Designing an antibody Fv against the regulatory protein RecX

The target was regulatory protein RecX from Micrococcales, possibly a single domain of it: MVEPLLDRFEDVGLVDDASYAEMLVRTRHGERGLSRRAIATELRRRGLDDETAAAALGQVDDDSEAEAAHELARARLRRTAGLDRDVRIRRAVGALARKGYSPSLAFEVVQRELDREEGGDGGADGPW

The starting Fv, numbered sequentially along each chain (H: marks heavy-chain residues, L: light-chain residues, and target residues have no prefix), was: VH: EVQLLESGGGVVQPGGSLRLSCAASGFDLEFSLINWVRQAPGRGLEWVSAIIVSPVFIYYADSVKGRFTISRDNSKNTLYLQMNSLRAEDTAVYYCAKSDYNDDSDDDSEGFEYWGQGTLVTVSS VL: DIVMTQSPLSLPVTPGEPASISCRSSQSLVRNYNIGLLDWYLQKPGQSPQLLIYLASKRDSGVPDRFSGSGSGTDFTLKISRVEAEDVGVYYCMQTKSNPLTFGQGTRLEIK

Modelled complex:
Amino acid sequence: MVEPLLDRFEDVGLVDDASYAEMLVRTRHGERGLSRRAIATELRRRGLDDETAAAALGQVDDDSEAEAAHELARARLRRTAGLDRDVRIRRAVGALARKGYSPSLAFEVVQRELDREEGGDGGADGPW
Amino acid sequence: EVQLLESGGGVVQPGGSLRLSCAASGFDLEFSLINWVRQAPGRGLEWVSAIIVSPVFIYYADSVKGRFTISRDNSKNTLYLQMNSLRAEDTAVYYCAKSDYNDDSDDDSEGFEYWGQGTLVTVSS
Amino acid sequence: DIVMTQSPLSLPVTPGEPASISCRSSQSLVRNYNIGLLDWYLQKPGQSPQLLIYLASKRDSGVPDRFSGSGSGTDFTLKISRVEAEDVGVYYCMQTKSNPLTFGQGTRLEIK
């Protein structure tokens, strides 16, 4: 019961809306790898207005979001090493989609990371 | 709560067409992995197709490639399976099924946690 | 395609007794000593399939602990320590390693 009570105190606005939104964006993107789209949905559900949410989401630029997607893709591809390529793509794209990355971005990122893993342009180290 | 409802089944002659629907509620279909699984009367389960979202990643079993097409209508949160050139062996109950998604877990499970009730397709003369 | 072979195909059981269902794959479902890429489903009479076990040995939420999965490589087993009347139905294994995803033929568990 203590945690629900503490959550209620935090929800009552011990922190103003802008600071709360900024904290949410930082933790969700930085710690969970969520896209701006996924975070925006959560901010709306928590009742933050569009202007406040947009300002907080400004912390995440396109480069930061792309790098987070690539890190997620690499992590998921490592977990499926040795499986057929189409299965690896299916699982990795699904994971990114669940974090709010568009399927087309997810597919592009996953394919690029898979190509790099398979000894792409800069990674050739074998007997060749 | 996650729910899936199939519809569109019926009786059709060989060579005919049907369009099945999978209406989703409790989650965004656009960002979900959905599977079609079928079961012929008195027989086992057969995986038919999977789609994540968008036309970019779609997979079909060899038995239906070129005859079945998945599409989606985001405004209705509904997935479709267009079945053309139907054959007697396509007779089955068709289910749509969704893998569980846990926002707080890195769990790699793709188990089909949610299933619709199925819709019967009968291909006969 | 990976072929999944279940045995037995029919399993009459006295209530309260254990039951064991085997599933073999035509290819290894495990790599580098990782969890097997195999699920178990139950289809009760007149119902849609329901997930019991995923990743060879993990029970889905709400599944009684009398159900357990084990196995590695190509050989997997579902065990029911004490069969109850509500356990009747057809049990399927499914591999999740390769597309197309493939099911076993099913094992019909019946109370005798």
């Amino acid at each position: 019961m203590v945690e629900p009570l503490l959550d209620r105190f935090e929800d009552v606005g011990l922190v103003d809306d802008a600071s709360y939104a900024e904290m949410l964006v930082r933790t969700r993107h930085g710690e969970r790898g969520l896209s701006r789209r996924a975070i925006a949905t959560e901010l709306r559900r928590r009742g933050l207005d569009d202007e406040t949410a947009a300002a907080a989401l400004g912390q995440v630029d396109d480069d930061s979001e792309a790098e987070a997607a690539h890190e997620l893709a690499r992590a998921r591809l490592r977990r499926t090493a040795g499986l057929d390529r189409d299965v690896r793509i299916r699982r990795a794209v699904g994971a990114l989609a669940r974090k709010g990355y568009s399927p087309s971005l997810a597919f592009e990122v996953v394919q690029r990371e898979l190509d790099r893993e398979e000894g792409g342009d800069g990674g050739a180290d074998g007997p060749w | 709560e996650v729910q899936l409802l199939e519809s569109g089944g019926g009786v059709v002659q060989p060579g005919g067409s049907l369009r099945l629907s999978c209406a989703a509620s409790g989650f965004d279909l656009e960002f979900s992995l959905i599977n079609w699984v079928r079961q012929a009367p008195g027989r086992g389960l057969e995986w038919v197709s999977a789609i994540i979202v968008s036309p970019v990643f779609i997979y079909y079993a060899d038995s239906v490639k070129g005859r079945f097409t998945i599409s989606r209508d985001n405004s209705k949160n509904t997935l479709y399976l267009q079945m053309n050139s139907l054959r007697a062996e396509d007779t089955a109950v068709y289910y749509c099924a969704k893998s569980d998604y846990n926002d707080d877990s890195d769990d790699d499970s793709e188990g089909f946690e949610y299933w619709g009730q199925g819709t019967l397709v009968t291909v006969s003369s | 395609d990976i072929v999944m072979t279940q045995s037995p195909l029919s399993l009459p059981v006295t209530p309260g007794e254990p039951a064991s269902i085997s599933c073999r794959s035509s290819q290894s479902l495990v790599r580098n000593y990782n969890i097997g890429l195999l699920d178990w489903y139950l289809q009760k009479p007149g119902q849609s399939p329901q997930l019991l076990i995923y990743l060879a040995s993990k029970r889905d939420s709400g599944v009684p602990d009398r159900f357990s999965g084990s196995g590695s490589g190509t050989d997997f087993t579902l065990k029911i320590s004490r069969v109850e009347a509500e356990d009747v139905g057809v049990y399927y294994c499914m591999q999740t390693k390769s597309n197309p995803l493939t099911f076993g033929q099913g094992t019909r568990l019946e109370i005798k």

Nothing was tested in the laboratory, so every structure and every effect on binding is a model's prediction.

Step 1 put phenylalanine in place of H:Tyr101 and threonine in place of L:Asn99, giving what was likely a poorer binder than the start. The tyrosine, in CDR-H3, had rested against Arg98, and the asparagine, in CDR-L3, had hydrogen-bonded to Asp86 and Arg90. Threonine may be too short to bridge that pair, but the variant could not be placed reliably on the target, and neither swap could be singled out. The start remained the working design.

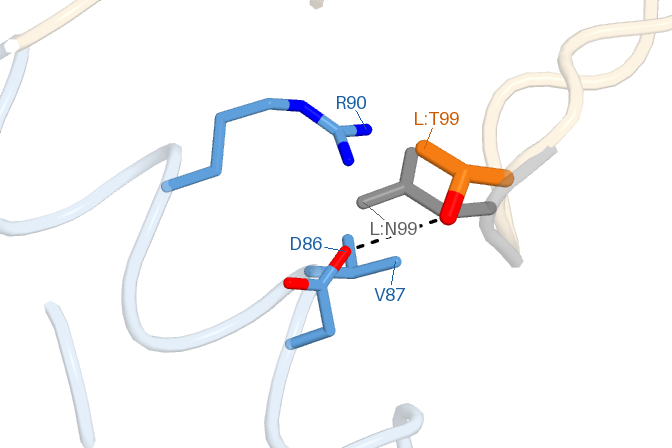
Threonine in place of L:Asn99 near Asp86, Val87 and Arg90, with the old side chain gray, the new one orange and target residues blue. The close-ups each come from a single predicted structure, whose polar contacts are dashed; the text counts only contacts that most of the models share.

Step 2 tried phenylalanine in place of H:Tyr101 alone, and predicted binding strength was lower than for the working design. Removing only the hydroxyl from the ring beside Arg98 was enough to leave the binding mode uncertain. With no dependable new contacts to inspect, the cause stayed unexplained, and the swap was dropped.

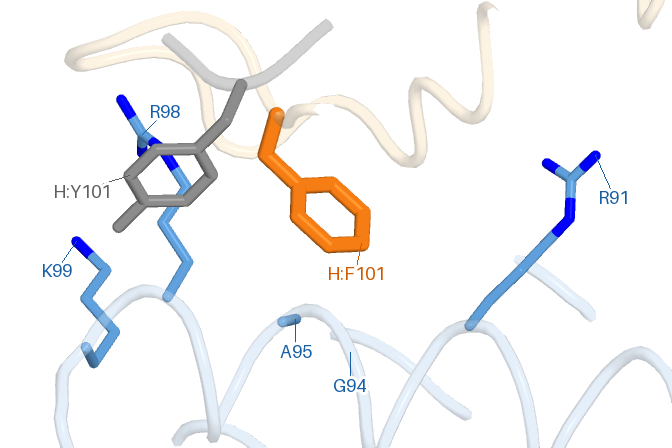
Phenylalanine in place of H:Tyr101, with Arg91, Gly94, Ala95, Arg98 and Lys99.

Step 3 introduced leucine in place of H:Phe31 and methionine in place of H:Val56, which the model suggested left affinity lower than before. The CDR-H1 phenylalanine had lain against Arg37, Ala97 and the stretch from Gly100 to Pro103, while the CDR-H2 valine had met Phe107. Both replacements were hydrophobic but differently shaped, and either might have spoiled the fit. No trustworthy complex emerged, and neither was kept.

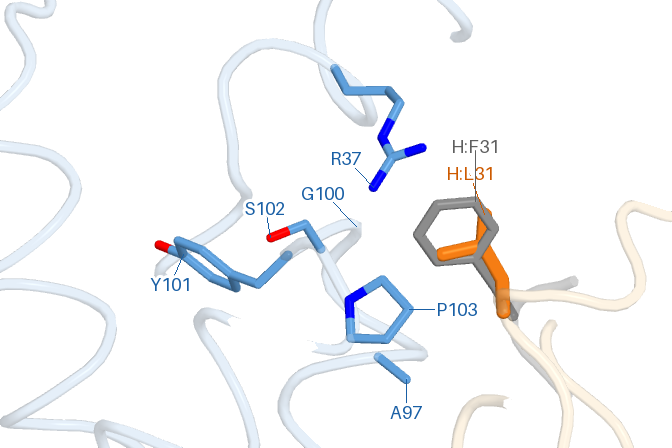
Leucine in place of H:Phe31, with Arg37, Ala97 and Gly100 to Pro103.

Step 4 placed serine in place of H:Tyr101, and the predicted effect on binding was detrimental. Serine offers a hydroxyl but little surface to lay against Arg98. The position of the binder again became uncertain, so the contacts supplied no explanation, and the tyrosine stayed.

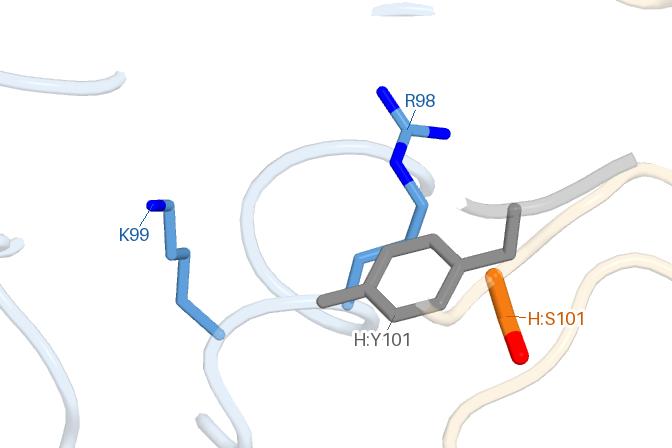
Serine in place of H:Tyr101, with Arg98 and Lys99.

Step 5 combined phenylalanine in place of H:Glu30 with proline in place of H:Val53, and the result was likely a weaker binder than the working design. The glutamate had only grazed Pro103, whereas the valine had sat firmly against it. Proline restricts the backbone and might have distorted CDR-H2, though the model offered no reliable arrangement in which to check this. Both swaps were discarded.

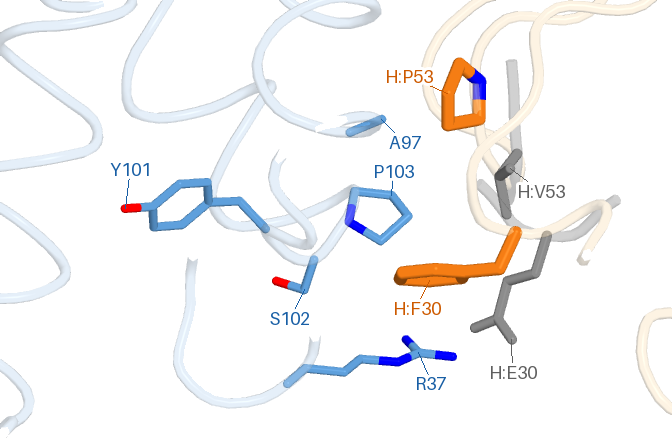
Phenylalanine in place of H:Glu30 and proline in place of H:Val53, with Arg37, Ala97 and Tyr101 to Pro103.

Step 6 put phenylalanine in place of L:Arg31, and predicted binding strength was far higher than for the working design. The CDR-L1 arginine had merely brushed Thr80, Ala81 and Leu83, where a target helix runs into a loop. The ring settled against Thr80 and Leu83. It probably suited this nonpolar patch better, and it also removed a positive charge from the neighborhood of several target arginines. Although a backbone hydrogen bond between L:Thr96 and Arg91 was lost, the variant became the working design.

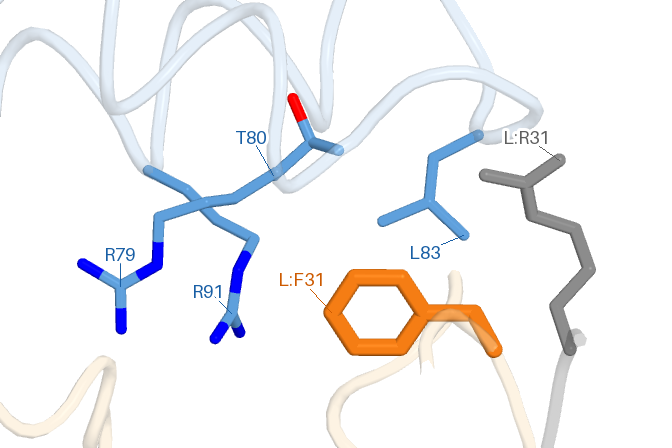
Phenylalanine in place of L:Arg31, with Arg79, Thr80, Leu83 and Arg91, the old binder laid onto the new pose.

Step 7 introduced isoleucine in place of H:Phe31 and histidine in place of H:Ser32, and the model suggested that affinity fell far below its previous level. Isoleucine met Ala97 but gave up the ring's broad contact with Arg37 and Gly100 to Pro103. Histidine skimmed Arg98, where serine had made no lasting contact. H:Glu30 gained a salt bridge to Arg37, while H:Leu33 left Arg90 and H:Phe57 left Asp86. The pair was rejected.

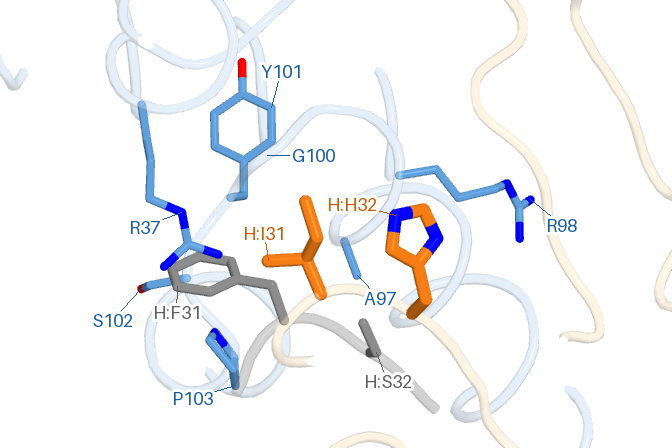
Isoleucine in place of H:Phe31 and histidine in place of H:Ser32, with Arg37, Ala97, Arg98 and Gly100 to Pro103.

Step 8 tested isoleucine in place of H:Phe31 alone, and the predicted effect was strongly detrimental. It made only glancing contact with Arg37, Ala97 and Tyr101. H:Leu33 and H:Phe57 lost the same partners as before, although the latter picked up Val93. This swap was thus sufficient for a large loss, probably because a branched aliphatic side chain could not cover the surface that a flat ring did. Phenylalanine was retained.

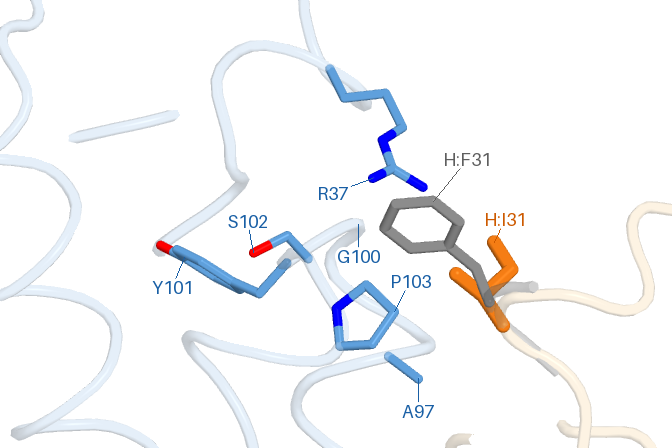
Isoleucine in place of H:Phe31, with Arg37, Ala97 and Gly100 to Pro103.

Step 9 paired isoleucine in place of H:Phe31 with aspartate in place of H:Asn102, giving what was likely a much poorer binder than the working design. Isoleucine again rested only on Ala97, and H:Phe57 again left Asp86. Neither side chain at H:102 engaged the target steadily, so the added charge had no evident way to make up for the ring. Neither swap was carried forward.

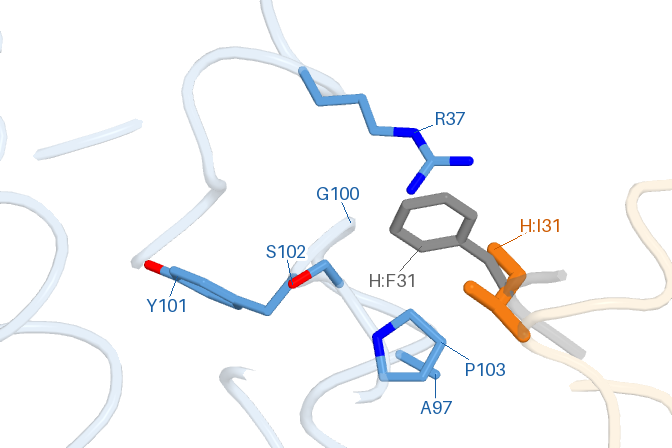
Isoleucine in place of H:Phe31 in this double swap, with Arg37, Ala97 and Gly100 to Pro103.

Step 10 put glutamate in place of L:Tyr33 and arginine in place of L:Lys97, and predicted binding strength was higher than for the working design. Arginine lay against Leu83 just as lysine had, and L:33 made no steady contact before or after. The contacts therefore did not explain the gain. An extra negative charge might suit so basic a surface, but neither swap was tested alone. Both entered the working design.

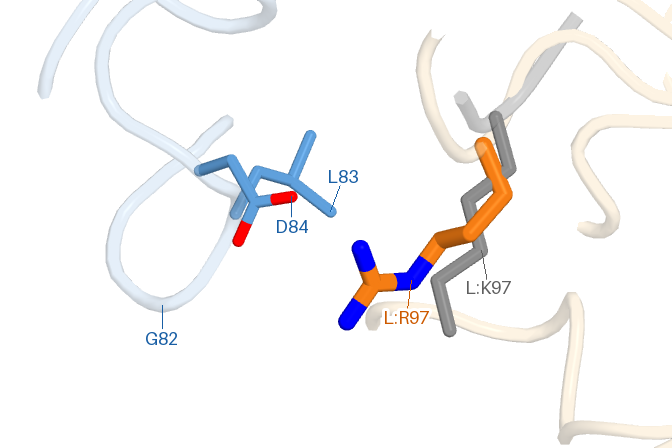
Arginine in place of L:Lys97, with Gly82, Leu83 and Asp84.

Step 11 introduced glycine in place of H:Pro55 and leucine in place of H:Asp107, which the model suggested lowered affinity. Neither original residue had held the target, and of the new ones only leucine came near, grazing Arg79. Elsewhere H:Phe31 gained Ala97, H:Tyr101 gained Gly94, and H:Ser54 replaced H:Val53 against Pro103, but H:Asp104 lost its salt bridge to Arg32. A looser CDR-H2 or a less acidic CDR-H3 could have been responsible. The working design was unchanged.

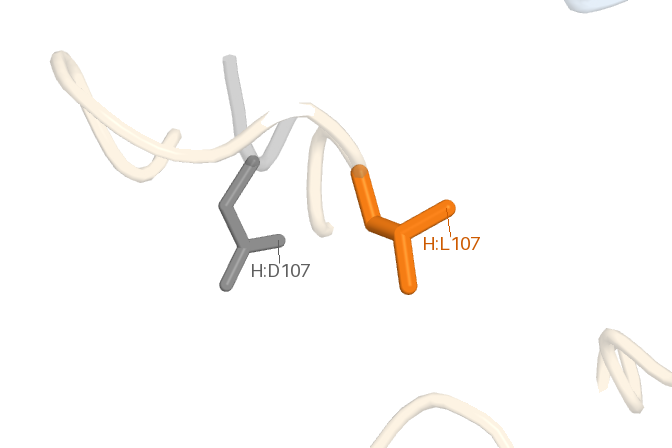
Leucine in place of H:Asp107, with no target residue close enough to be drawn.

Step 12 placed lysine in place of H:Phe31 and aspartate in place of H:Glu110, with a strongly detrimental predicted effect. The glutamate had leaned on Arg90 and formed salt bridges with it and Arg91, which the shorter aspartate might struggle to reach. Lysine removed the ring and would have brought positive charge toward Arg37. No dependable complex was found, the blame could not be divided, and both swaps were dropped.

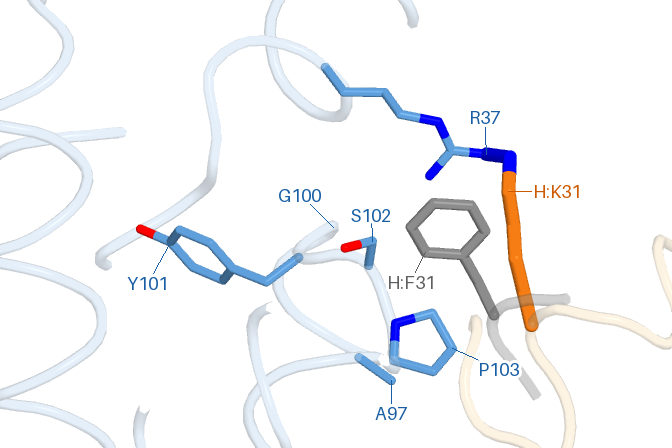
Lysine in place of H:Phe31, with Arg37, Ala97 and Gly100 to Pro103.

Step 13 combined phenylalanine in place of H:Glu30 with glutamine in place of H:Tyr59, producing a likely poorer binder than the working design. The new ring made fuller contact with Pro103. However, the CDR-H2 tyrosine had rested on Asp86 and hydrogen-bonded to its backbone, and glutamine exchanged this for a hydrogen bond to Arg90. H:Asp108 also came away from Arg76. Releasing Asp86 or removing an acid may have outweighed the new contacts, and the pair was set aside.

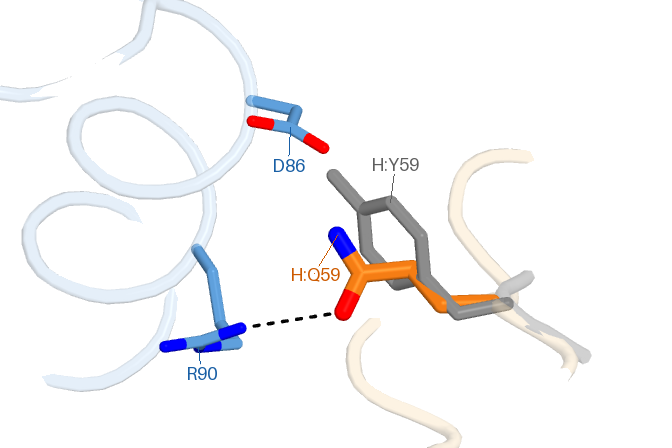
Glutamine in place of H:Tyr59, with Asp86 and Arg90.

Step 14 put lysine in place of H:Tyr59 and aspartate in place of H:Tyr101, and predicted binding strength rose above that of the working design. Lysine stayed against Asp86 and traded the backbone hydrogen bond for a salt bridge. Aspartate had only slight contact with Arg98, yet H:Asp103 gained a salt bridge to Arg32. H:Leu33 reached Gly94 and H:Val53 reached Phe107, while L:Phe31 lost a contact with Arg79. Better charge matching at both sites was a plausible cause, though neither swap was isolated. Both were kept, showing that H:101 did not need a ring in this setting.

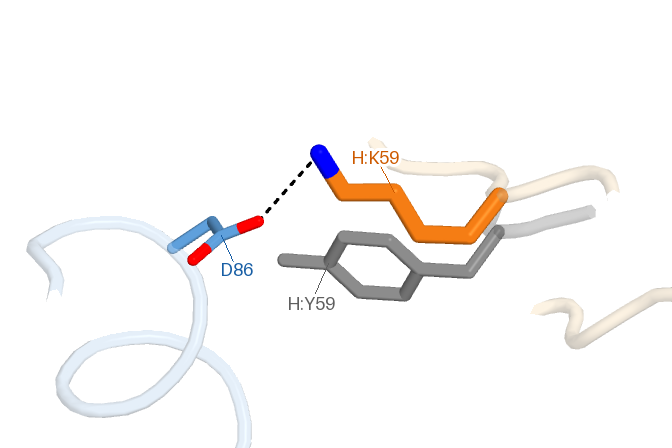
Lysine in place of H:Tyr59, with Asp86.

Step 15 introduced valine in place of H:Ser54 and asparagine in place of H:Asp101, and the model suggested that affinity was lower than before. Neither residue at H:54 made steady contact. Asparagine sat more closely against Arg98, and H:Asp108 gained a backbone hydrogen bond to Arg91 while leaving Arg76. H:Asp103 lost both its salt bridge to Arg32 and its backbone hydrogen bond to Lys99. Charge at H:101 may have mattered more than close contact, although the valine could have contributed. Both swaps were rejected.

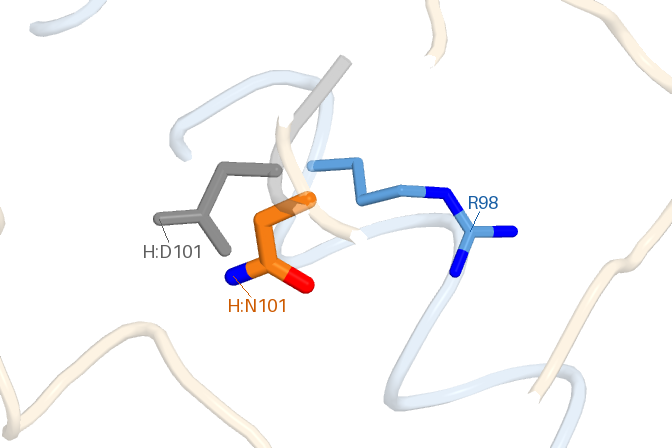
Asparagine in place of H:Asp101, with Arg98.

The best design overall came from step 14 and carried H:Lys59, H:Asp101, L:Phe31, L:Glu33 and L:Arg97. It was predicted to bind far better than the start, with a confidently modelled interface.

Its sequence was: VH: EVQLLESGGGVVQPGGSLRLSCAASGFDLEFSLINWVRQAPGRGLEWVSAIIVSPVFIKYADSVKGRFTISRDNSKNTLYLQMNSLRAEDTAVYYCAKSDDNDDSDDDSEGFEYWGQGTLVTVSS VL: DIVMTQSPLSLPVTPGEPASISCRSSQSLVFNENIGLLDWYLQKPGQSPQLLIYLASKRDSGVPDRFSGSGSGTDFTLKISRVEAEDVGVYYCMQTRSNPLTFGQGTRLEIK

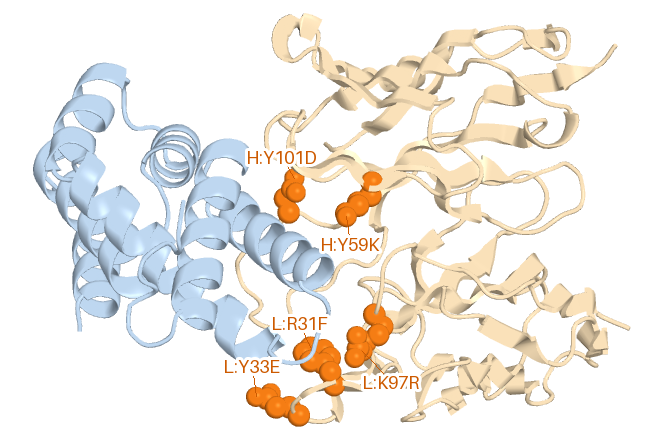
The final complex, with the target pale blue, the binder pale orange and side chains that differ from the start as orange spheres.

Taken together, the predictions favored aromatic rings at H:31, against Arg37 and Gly100 to Pro103, and at L:31, against Thr80 and Leu83. These had the clearest support from single swaps. Hydrophobic H:Ile52, H:Val53, H:Val56 and H:Phe57 covered the helical surface formed by Ile89, Arg90, Val93, Pro103 and Phe107.

The target's basic residues favored an acidic CDR-H3, with H:Asp103 and H:Asp104 facing Arg32, H:Asp106 and H:Asp108 facing Arg76, the latter also reaching Arg98, and H:Glu110 facing Arg90 and Arg91. The acidic Asp86 was met by H:Lys59 and the hydrogen-bonding L:Asn99. The predictions argued against replacing the ring at H:31 and against phenylalanine or serine at H:101. Less firmly, since those swaps came in pairs, they also discouraged removing or shortening CDR-H3 acids and moving proline into or out of CDR-H2.